The target is a polymerase beta nucleotidyltransferase domain-containing protein from Betaproteobacteria.

Target sequence, possibly a single domain of the protein: MIDDGLFDAIKRLREWAQARPHVRRLWVYGSRLKGVQRTDSDIDIAMEIDPVGNDETARDSWGCHRTEWETEMTALVPYEVHLQDYDLTNPTSRVVTYIGCCAALVYQRDDVAGG

Starting nanobody, numbered sequentially along the chain: QVQLQESGGGLVQAGGSLRLSCAASGNTSNINKEGWYRQAPGKERELVASILSDGTINYADSVKGRFTISRDNAKNTVYLQMNSLKPEDTAVYYCAAISLIYDSSGYPPKKAYYYWGQGTQVTVSS

Predicted structure:
């Protein structure tokens, strides 16, 4: 069961994502989803994006903005946010594999087909 | 800009207590989150305790029940009361703050900035 603190944090991260057109989906994964609480200080977030502005690829956008996005998200919640890129074009990605079985979708942009 | 100054560290025997203070100065009105991090030799920096501007608090599991974070808004000071100290609590403790900058349209925030203190050593002897 999600406690009130985690629920509020997820709501704030959804609002963060809703304001940013490049964000396609967010998931919560890792220890908080598994129900095994190793620490209450961290939250693992996976994010799928379109390239930002005139960037050629999502990878370029991650290179330019990962730290900025992580800091913005960390400021909104009582946990340390660990932000990971989600990229379906890399079928061997551990994040893609983990999302397929072991994560909760917490945001999806309206124009994104359900996954 | 925000400046953070820690104090209260030192050497203490296991089972003892310390209170760390973090005084914030400068443009403190935009601070949305404050916290204490620690880094032991050879280890990564970890979040120990945090407090949001709305009073929401979180602790690392390793310190729950022993450490208490609090804030005195009148003094722009955040405290970490550390009780029942253990040798594994030995680390440099850093105060951190994150400010959020909003434009005239309001939410969501336009930019976030991290600020760090210089750190204060806490050593817990067995």
């Amino acid at each position: 069961m999600i406690d009130d603190g985690l629920f509020d944090a997820i709501k704030r991260l959804r609002e963060w994502a809703q304001a940013r057109p490049h964000v396609r989906r967010l998931w919560v994964y890792g220890s908080r989803l598994k129900g095994v609480q190793r620490t209450d200080s961290d939250i693992d977030i996976a994010m799928e994006i379109d390239p930002v502005g005139n960037d050629e690829t999502a990878r370029d956008s991650w290179g330019c903005h990962r730290t900025e996005w992580e800091t913005e998200m960390t400021a909104l919640v009582p946990y340390e946010v660990h932000l990971q890129d989600y990229d379906l074009t890399n079928p061997t990605s551990r994040v893609v594999t983990y999302i397929g079985c072991c994560a909760a979708l917490v945001y999806q942009r309206d124009d994104v087909a359900g996954g | 800009q925000v400046q953070l100054q820690e104090s209260g560290g030192g050497l203490v025997q296991a089972g003892g207590s310390l209170r760390l203070s973090c005084a914030a100065s400068g443009n403190t009105s935009n601070i949305n989150k404050e916290g204490w991090y620690r880094q032991a030799p050879g280890k990564e920096r970890e979040l120990v305790a945090s407090i949001l501007s709305d009073g929401t608090i979180n602790y690392a599991d390793s310190v729950k029940g022993r450490f208490t974070i609090s804030r005195d808004n009148a003094k722009n000071t955040v405290y970490l009361q550390m009780n029942s100290l253990k040798p594994e609590d030995t680390a440099v403790y850093y105060c951190a703050a994150i400010s959020l900058i909003y434009d005239s349209s309001g939410y969501p925030p336009k930019k976030a900035y991290y600020y760090w203190g210089q750190g204060t050593q806490v050593t817990v002897s067995s």

All structures here are computer models, and every effect on binding is a prediction, not a measurement.

## Variant 1: K111N

K111N, in the nanobody's CDR3, left the score essentially unchanged. The lysine had only grazed E68 and E72 on a target helix, and the asparagine did the same. A positive charge near two glutamates can look useful, but this one had formed no salt bridge, which probably explains why removing it mattered so little. The starting design remained the parent sequence.

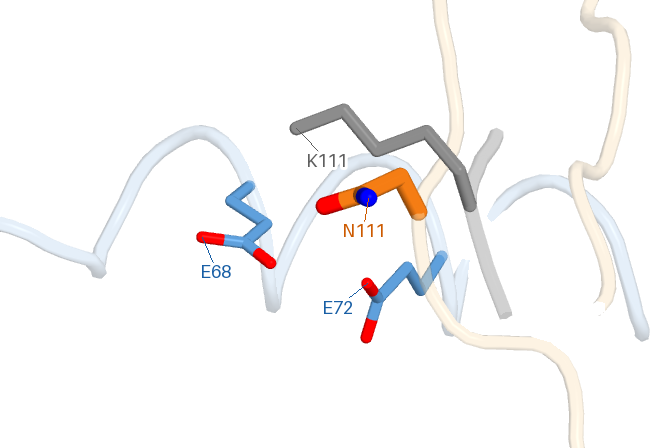
K111N beside target E68 and E72, with the old side chain in gray, the new one in orange and target residues in blue. Dashes in these pictures mark polar contacts in a single prediction; the discussion ignores those that don't recur across predictions.

## Variant 2: Y114R

The predicted effect of Y114R, also in CDR3, was strongly positive. The tyrosine had rested against target T71, whereas the arginine formed a salt bridge with E80 on a target strand. Arginine's long side chain ends in a positive group well suited to pairing with a carboxylate, and that pairing was the likely source of the gain.

Other nanobody residues gained contacts too: Y37 pressed against E80, I98 met T71, and N58 hydrogen-bonded to the backbone of target P78. This variant became the parent sequence.

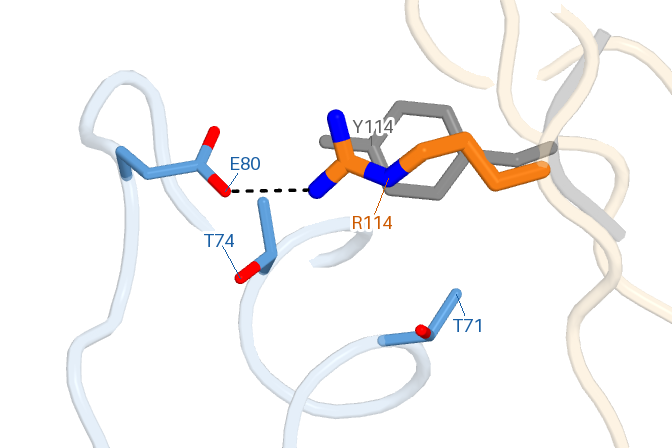
Y114R with target T71, T74 and E80.

## Variant 3: N58A and Y102R

Combining N58A in CDR2 with Y102R in CDR3 gave a design superior by the score. The alanine gave up the asparagine's hydrogen bond to the target's P78 backbone but still lay against P78 and Y79. Position 102 had no persistent contact as either tyrosine or arginine. Elsewhere in CDR3, P108 left target A19, and P109 traded its backbone hydrogen bond to target R20 for a packing contact.

These contacts did not explain the improvement, and neither change could be credited alone. Both were carried into the new parent sequence.

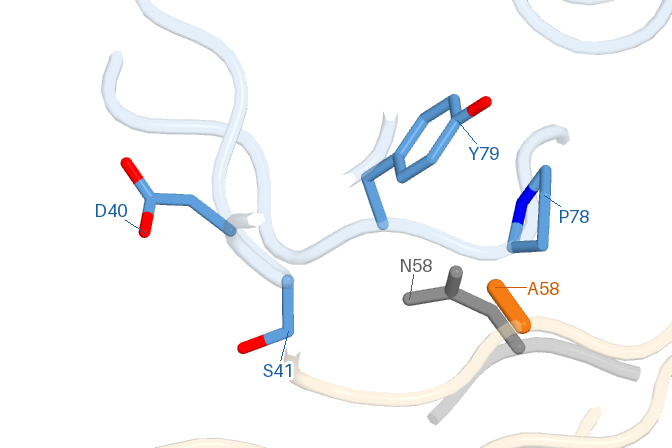
N58A with target D40, S41, P78 and Y79.

## Variant 4: N32Q and A112P

N32Q in CDR1 together with A112P in CDR3 had a neutral predicted effect. The longer glutamine touched target A75 but lost the hydrogen bond that asparagine had made to its backbone. The proline kept alanine's contacts with target T71 and E72 and added E68. A loss and a gain may have cancelled, or both may have been minor. Neither change was kept.

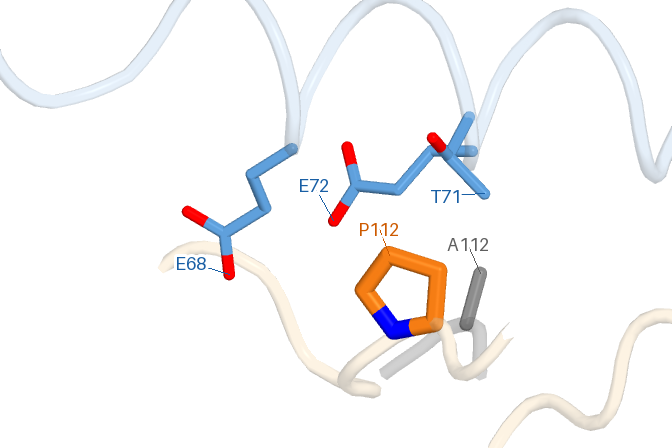
A112P with target E68, T71 and E72.

## Variant 5: R114G

With R114G in CDR3, the design was far inferior by the score. The salt bridge to target E80 disappeared, and glycine made no lasting contact in its place. Glycine may also have loosened the loop, but this single change supported the idea that the arginine's charge pair was a major anchor. The parent sequence kept R114.

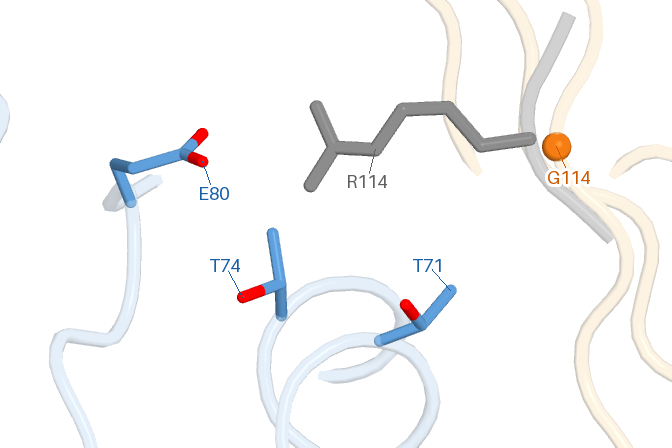
R114G with target T71, T74 and E80.

## Variant 6: D54E

The CDR2 change D54E scored about level with the parent sequence. Aspartate and glutamate each formed a salt bridge with R12 on a target helix. The flexible arginine could presumably accommodate an acid one carbon longer, so the pairing survived without offering anything new. D54 stayed.

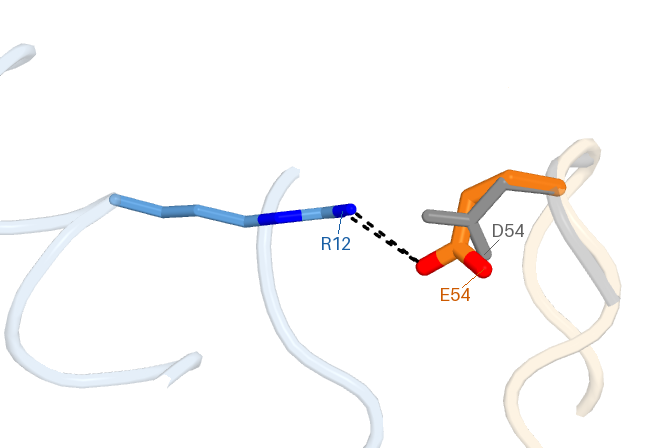
D54E with target R12.

## Variant 7: L100I and A112R

Two CDR3 changes, L100I and A112R, had a strongly negative predicted effect. Isoleucine sat against target A75 much as leucine had. The arginine, however, lost alanine's contacts with target T71 and E72 and touched E68 without forming a salt bridge.

Nanobody N32 also lost its hydrogen bond to A75, Y37 its packing with E80, and I98 its contact with T71. New CDR2 contacts, from S50 to target P78 and T56 to target R12, evidently did not compensate. A long side chain at 112 may have fitted poorly against the helix, although a cost from L100I could not be excluded. Both changes were dropped.

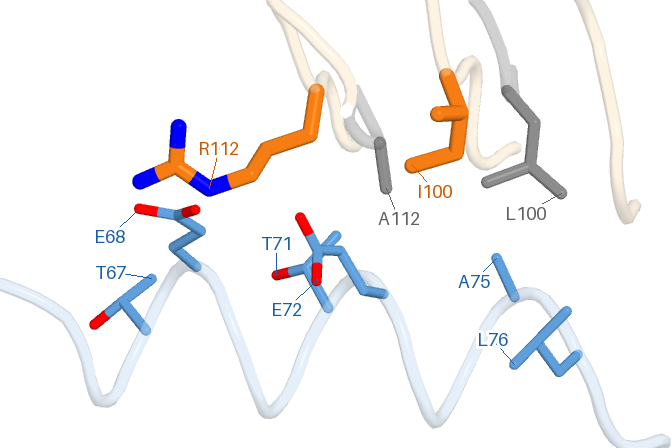
L100I and A112R with target residues including E68, T71, E72 and A75.

## Variant 8: K33L and D54Y

K33L in CDR1 and D54Y in CDR2 produced a variant far inferior by the score. Modeling found no reliable binding arrangement, so the new side chains could not be assigned contacts.

In the parent sequence, K33 had hydrogen-bonded to the backbone of target T74, V77 and Y79 while lying against A75 and P78. Lysine's ammonium group suits such a cluster of carbonyl oxygens where a helix gives way to a loop, and leucine has no equivalent. Tyrosine, meanwhile, lacked the charge that paired D54 with target R12. Either loss could have been responsible, and the variant was discarded.

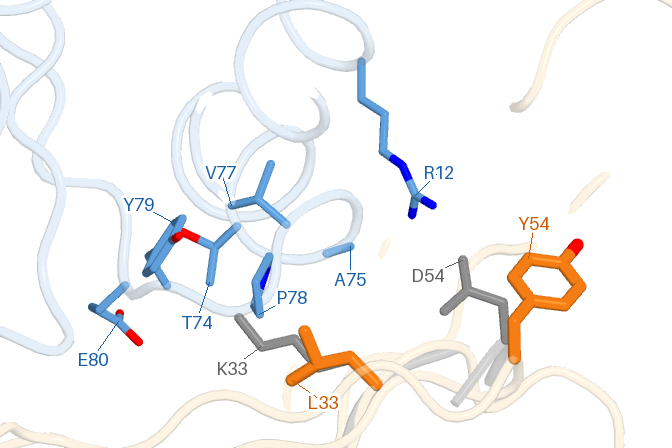
K33L and D54Y, laid onto the earlier design's pose, with target R12, T74, V77 and Y79 among the residues drawn.

## Variant 9: L52A and I98T

For L52A in CDR2 paired with I98T in CDR3, the predicted effect was large and negative. Again, the nanobody could not be placed on the target with confidence. L52 had covered target V77 and P78, and I98 had covered T71, T74 and A75. A much smaller residue at one site and a smaller, more polar one at the other probably removed too much hydrophobic contact, though their separate costs were unknown. The parent sequence stood.

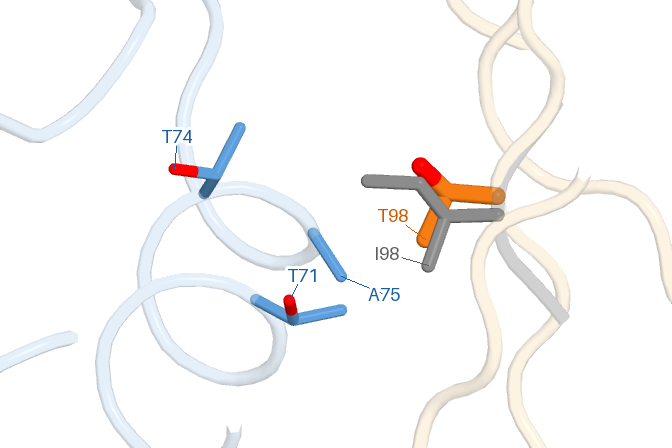
I98T with target T71, T74 and A75.

## Variant 10: S50V and L100T

The variant carrying S50V in CDR2 and L100T in CDR3 was inferior by the score. Valine touched target P78 but could not make serine's hydrogen bond to its backbone, and threonine only brushed target A75, where leucine had fitted closely.

Nanobody P108 and P109 picked up contacts with target W16, R20 and L76. At the same time, K33 lost its packing with P78, Y37 its packing with E80, and L47 its backbone hydrogen bond to target S41. Both changes plausibly contributed to the decline, and neither was retained.

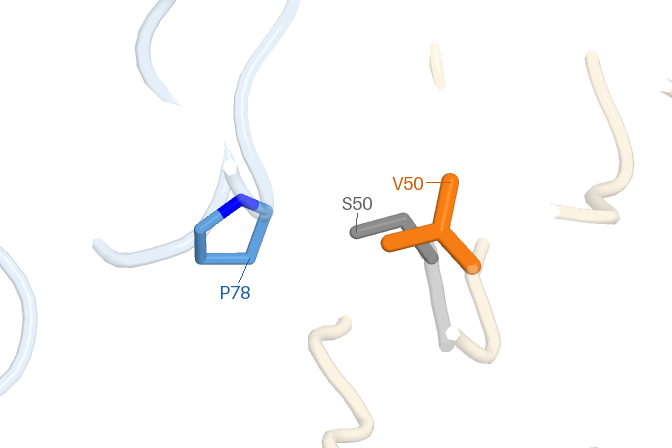
S50V with target P78.

## Variant 11: N32P and L100F

N32P in CDR1 plus L100F in CDR3 had a negative predicted effect. Both original residues had engaged target A75, the asparagine through a hydrogen bond to its backbone and the leucine through nonpolar contact. Proline cannot donate that bond, and both replacements made only marginal contact with A75. Despite its size, phenylalanine apparently fitted this spot less closely than leucine. The pair was set aside.

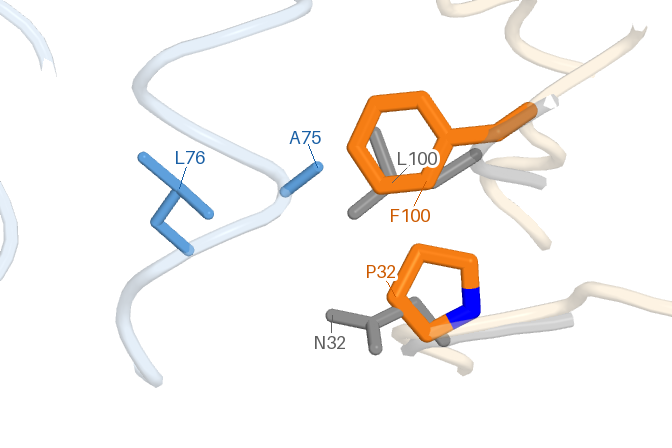
N32P and L100F with target A75 and L76.

## Variant 12: P109Y and A112P

Together, the CDR3 changes P109Y and A112P proved superior by the score. The tyrosine preserved the contact with target R20 and added a hydrogen bond to the backbone of A19. The proline at 112 again reached target E68 as well as T71 and E72, and its ring may have stiffened the loop.

A112P had brought no net gain alongside N32Q, which could point to the tyrosine, but N32Q might have masked a benefit. With the credit unresolved, both changes entered the parent sequence.

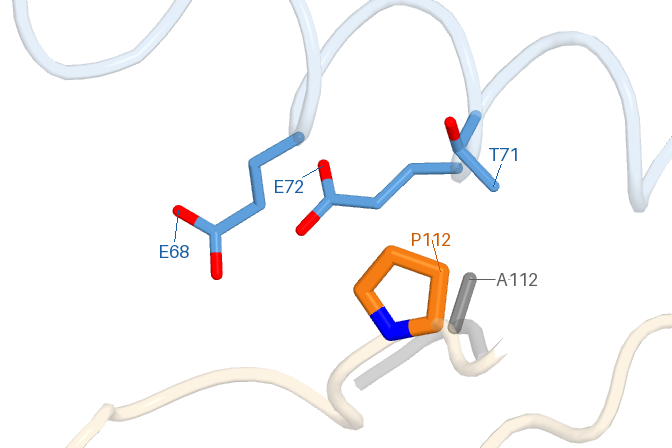
A112P with target E68, T71 and E72.

## Variant 13: S50I

On its own, S50I in CDR2 had a negative predicted effect. Isoleucine stayed against target P78 but lost the hydrogen bond to its backbone. Nanobody K33 lost its packing with P78, and L47 lost both its backbone bond to target S41 and its contact with Y79, while Y107 gained a contact with target E72.

The pattern resembled that seen with valine, suggesting that a branched hydrophobic residue here both removes a useful hydroxyl and crowds its neighbors. S50 was kept.

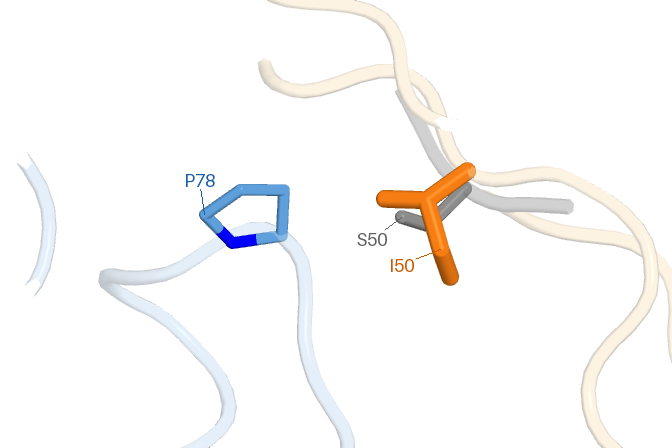
S50I with target P78.

## Variant 14: L52W and Y109Q

L52W in CDR2 and Y109Q in CDR3 left the design far inferior by the score, with no trustworthy model of the complex. Tryptophan may have been too bulky for leucine's place against target V77 and P78, while glutamine may not have reproduced tyrosine's contacts with target A19 and R20. Both shrinking and enlarging L52 had now accompanied a steep decline, though always alongside a second change. The parent sequence was unaltered.

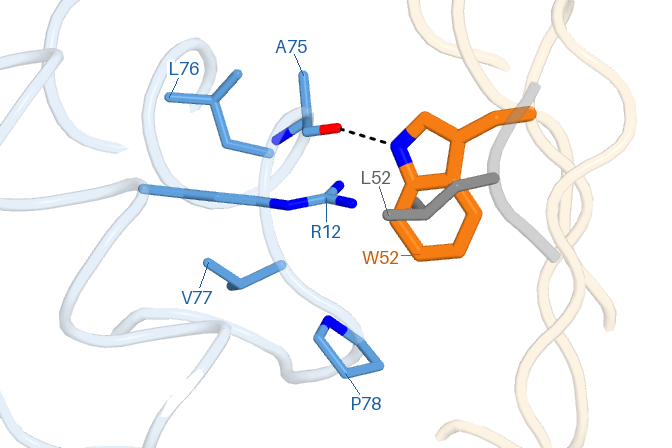
L52W with target residues including R12, V77 and P78.

## Variant 15: N32M and R114A

The predicted effect was sharply negative for N32M in CDR1 combined with R114A in CDR3. Methionine lost the hydrogen bond to the backbone of target A75 and scarcely reached that residue. Alanine abolished the salt bridge with target E80, and nanobody Y37 lost its packing there too. Given the result with R114G, losing the arginine could account for much of the drop, leaving the cost of N32M uncertain. Neither change went forward.

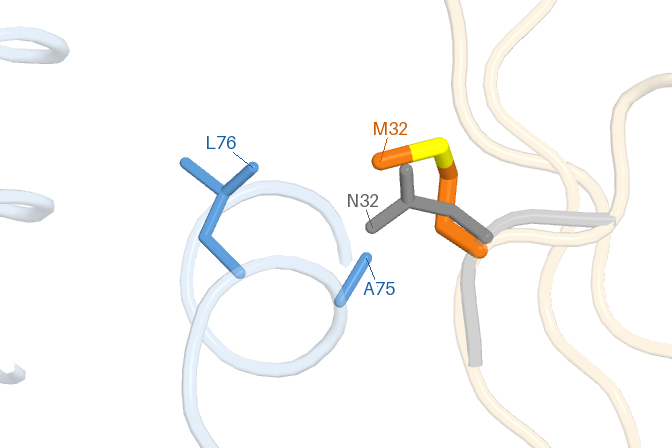
N32M with target A75 and L76.

## Variant 16: A58F

A58F in CDR2 was neither superior nor inferior by the score. Alanine had touched target P78, and the larger ring extended to D40, S41 and Y79 as well, while nanobody Y37 lost its packing with target E80. Laying a hydrophobic ring against partly polar surface may have earned little, or the loss at E80 may have offset it. A58 remained.

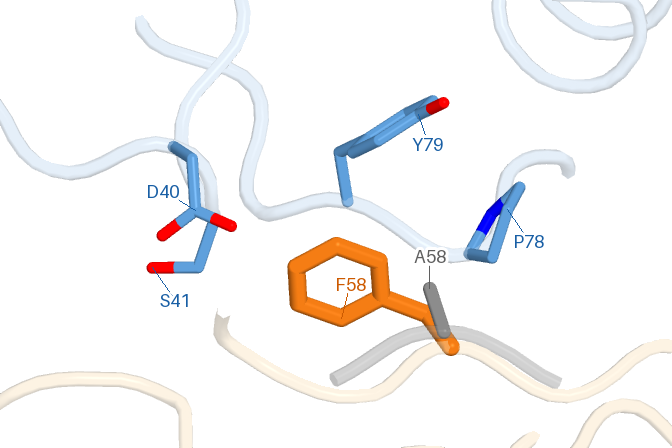
A58F with target D40, S41, P78 and Y79.

## The resulting design

The best design was variant 12, carrying N58A, Y102R, P109Y, A112P and Y114R. It was far superior to the starting nanobody by the score, and its interface was modeled with confidence.

Final sequence: QVQLQESGGGLVQAGGSLRLSCAASGNTSNINKEGWYRQAPGKERELVASILSDGTIAYADSVKGRFTISRDNAKNTVYLQMNSLKPEDTAVYYCAAISLIRDSSGYPYKKPYRYWGQGTQVTVSS

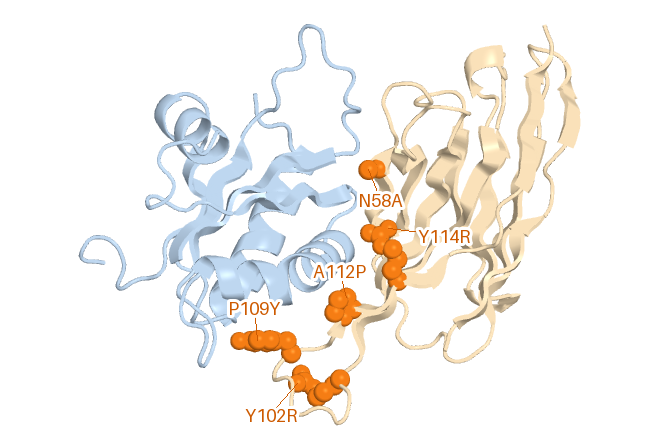
The final complex, with the target in pale blue, the nanobody in pale orange and the side chains that differ from the start as orange spheres.

## What this target wants from a binder

Most clearly, the predictions favored arginine at nanobody position 114, paired with target E80 beside the hydrogen bond from nanobody Y37. They also favored a small hydrogen-bond donor, serine, at 50 to meet the target's P78 backbone.

Evidence from paired changes supported keeping K33 for the backbone of target T74, V77 and Y79, and medium-sized aliphatic residues at 52, 98 and 100 for the surface from T71 to P78. More tentatively, it favored N32 for the A75 backbone, Y109 at A19 and R20, and a compact residue at 112 against the helix. Either acid served at 54 opposite target R12, and positions 58 and 111 tolerated substitution. The framework added contacts that were never varied, including L47 with target S41 and Y79 and a salt bridge from K64 to target D40.

The predictions argued against losing R114, placing branched hydrophobic residues at 50 and, less certainly, resizing L52 or putting a long side chain at 112. Extra bulk or a nearby opposite charge did not by itself improve predicted binding.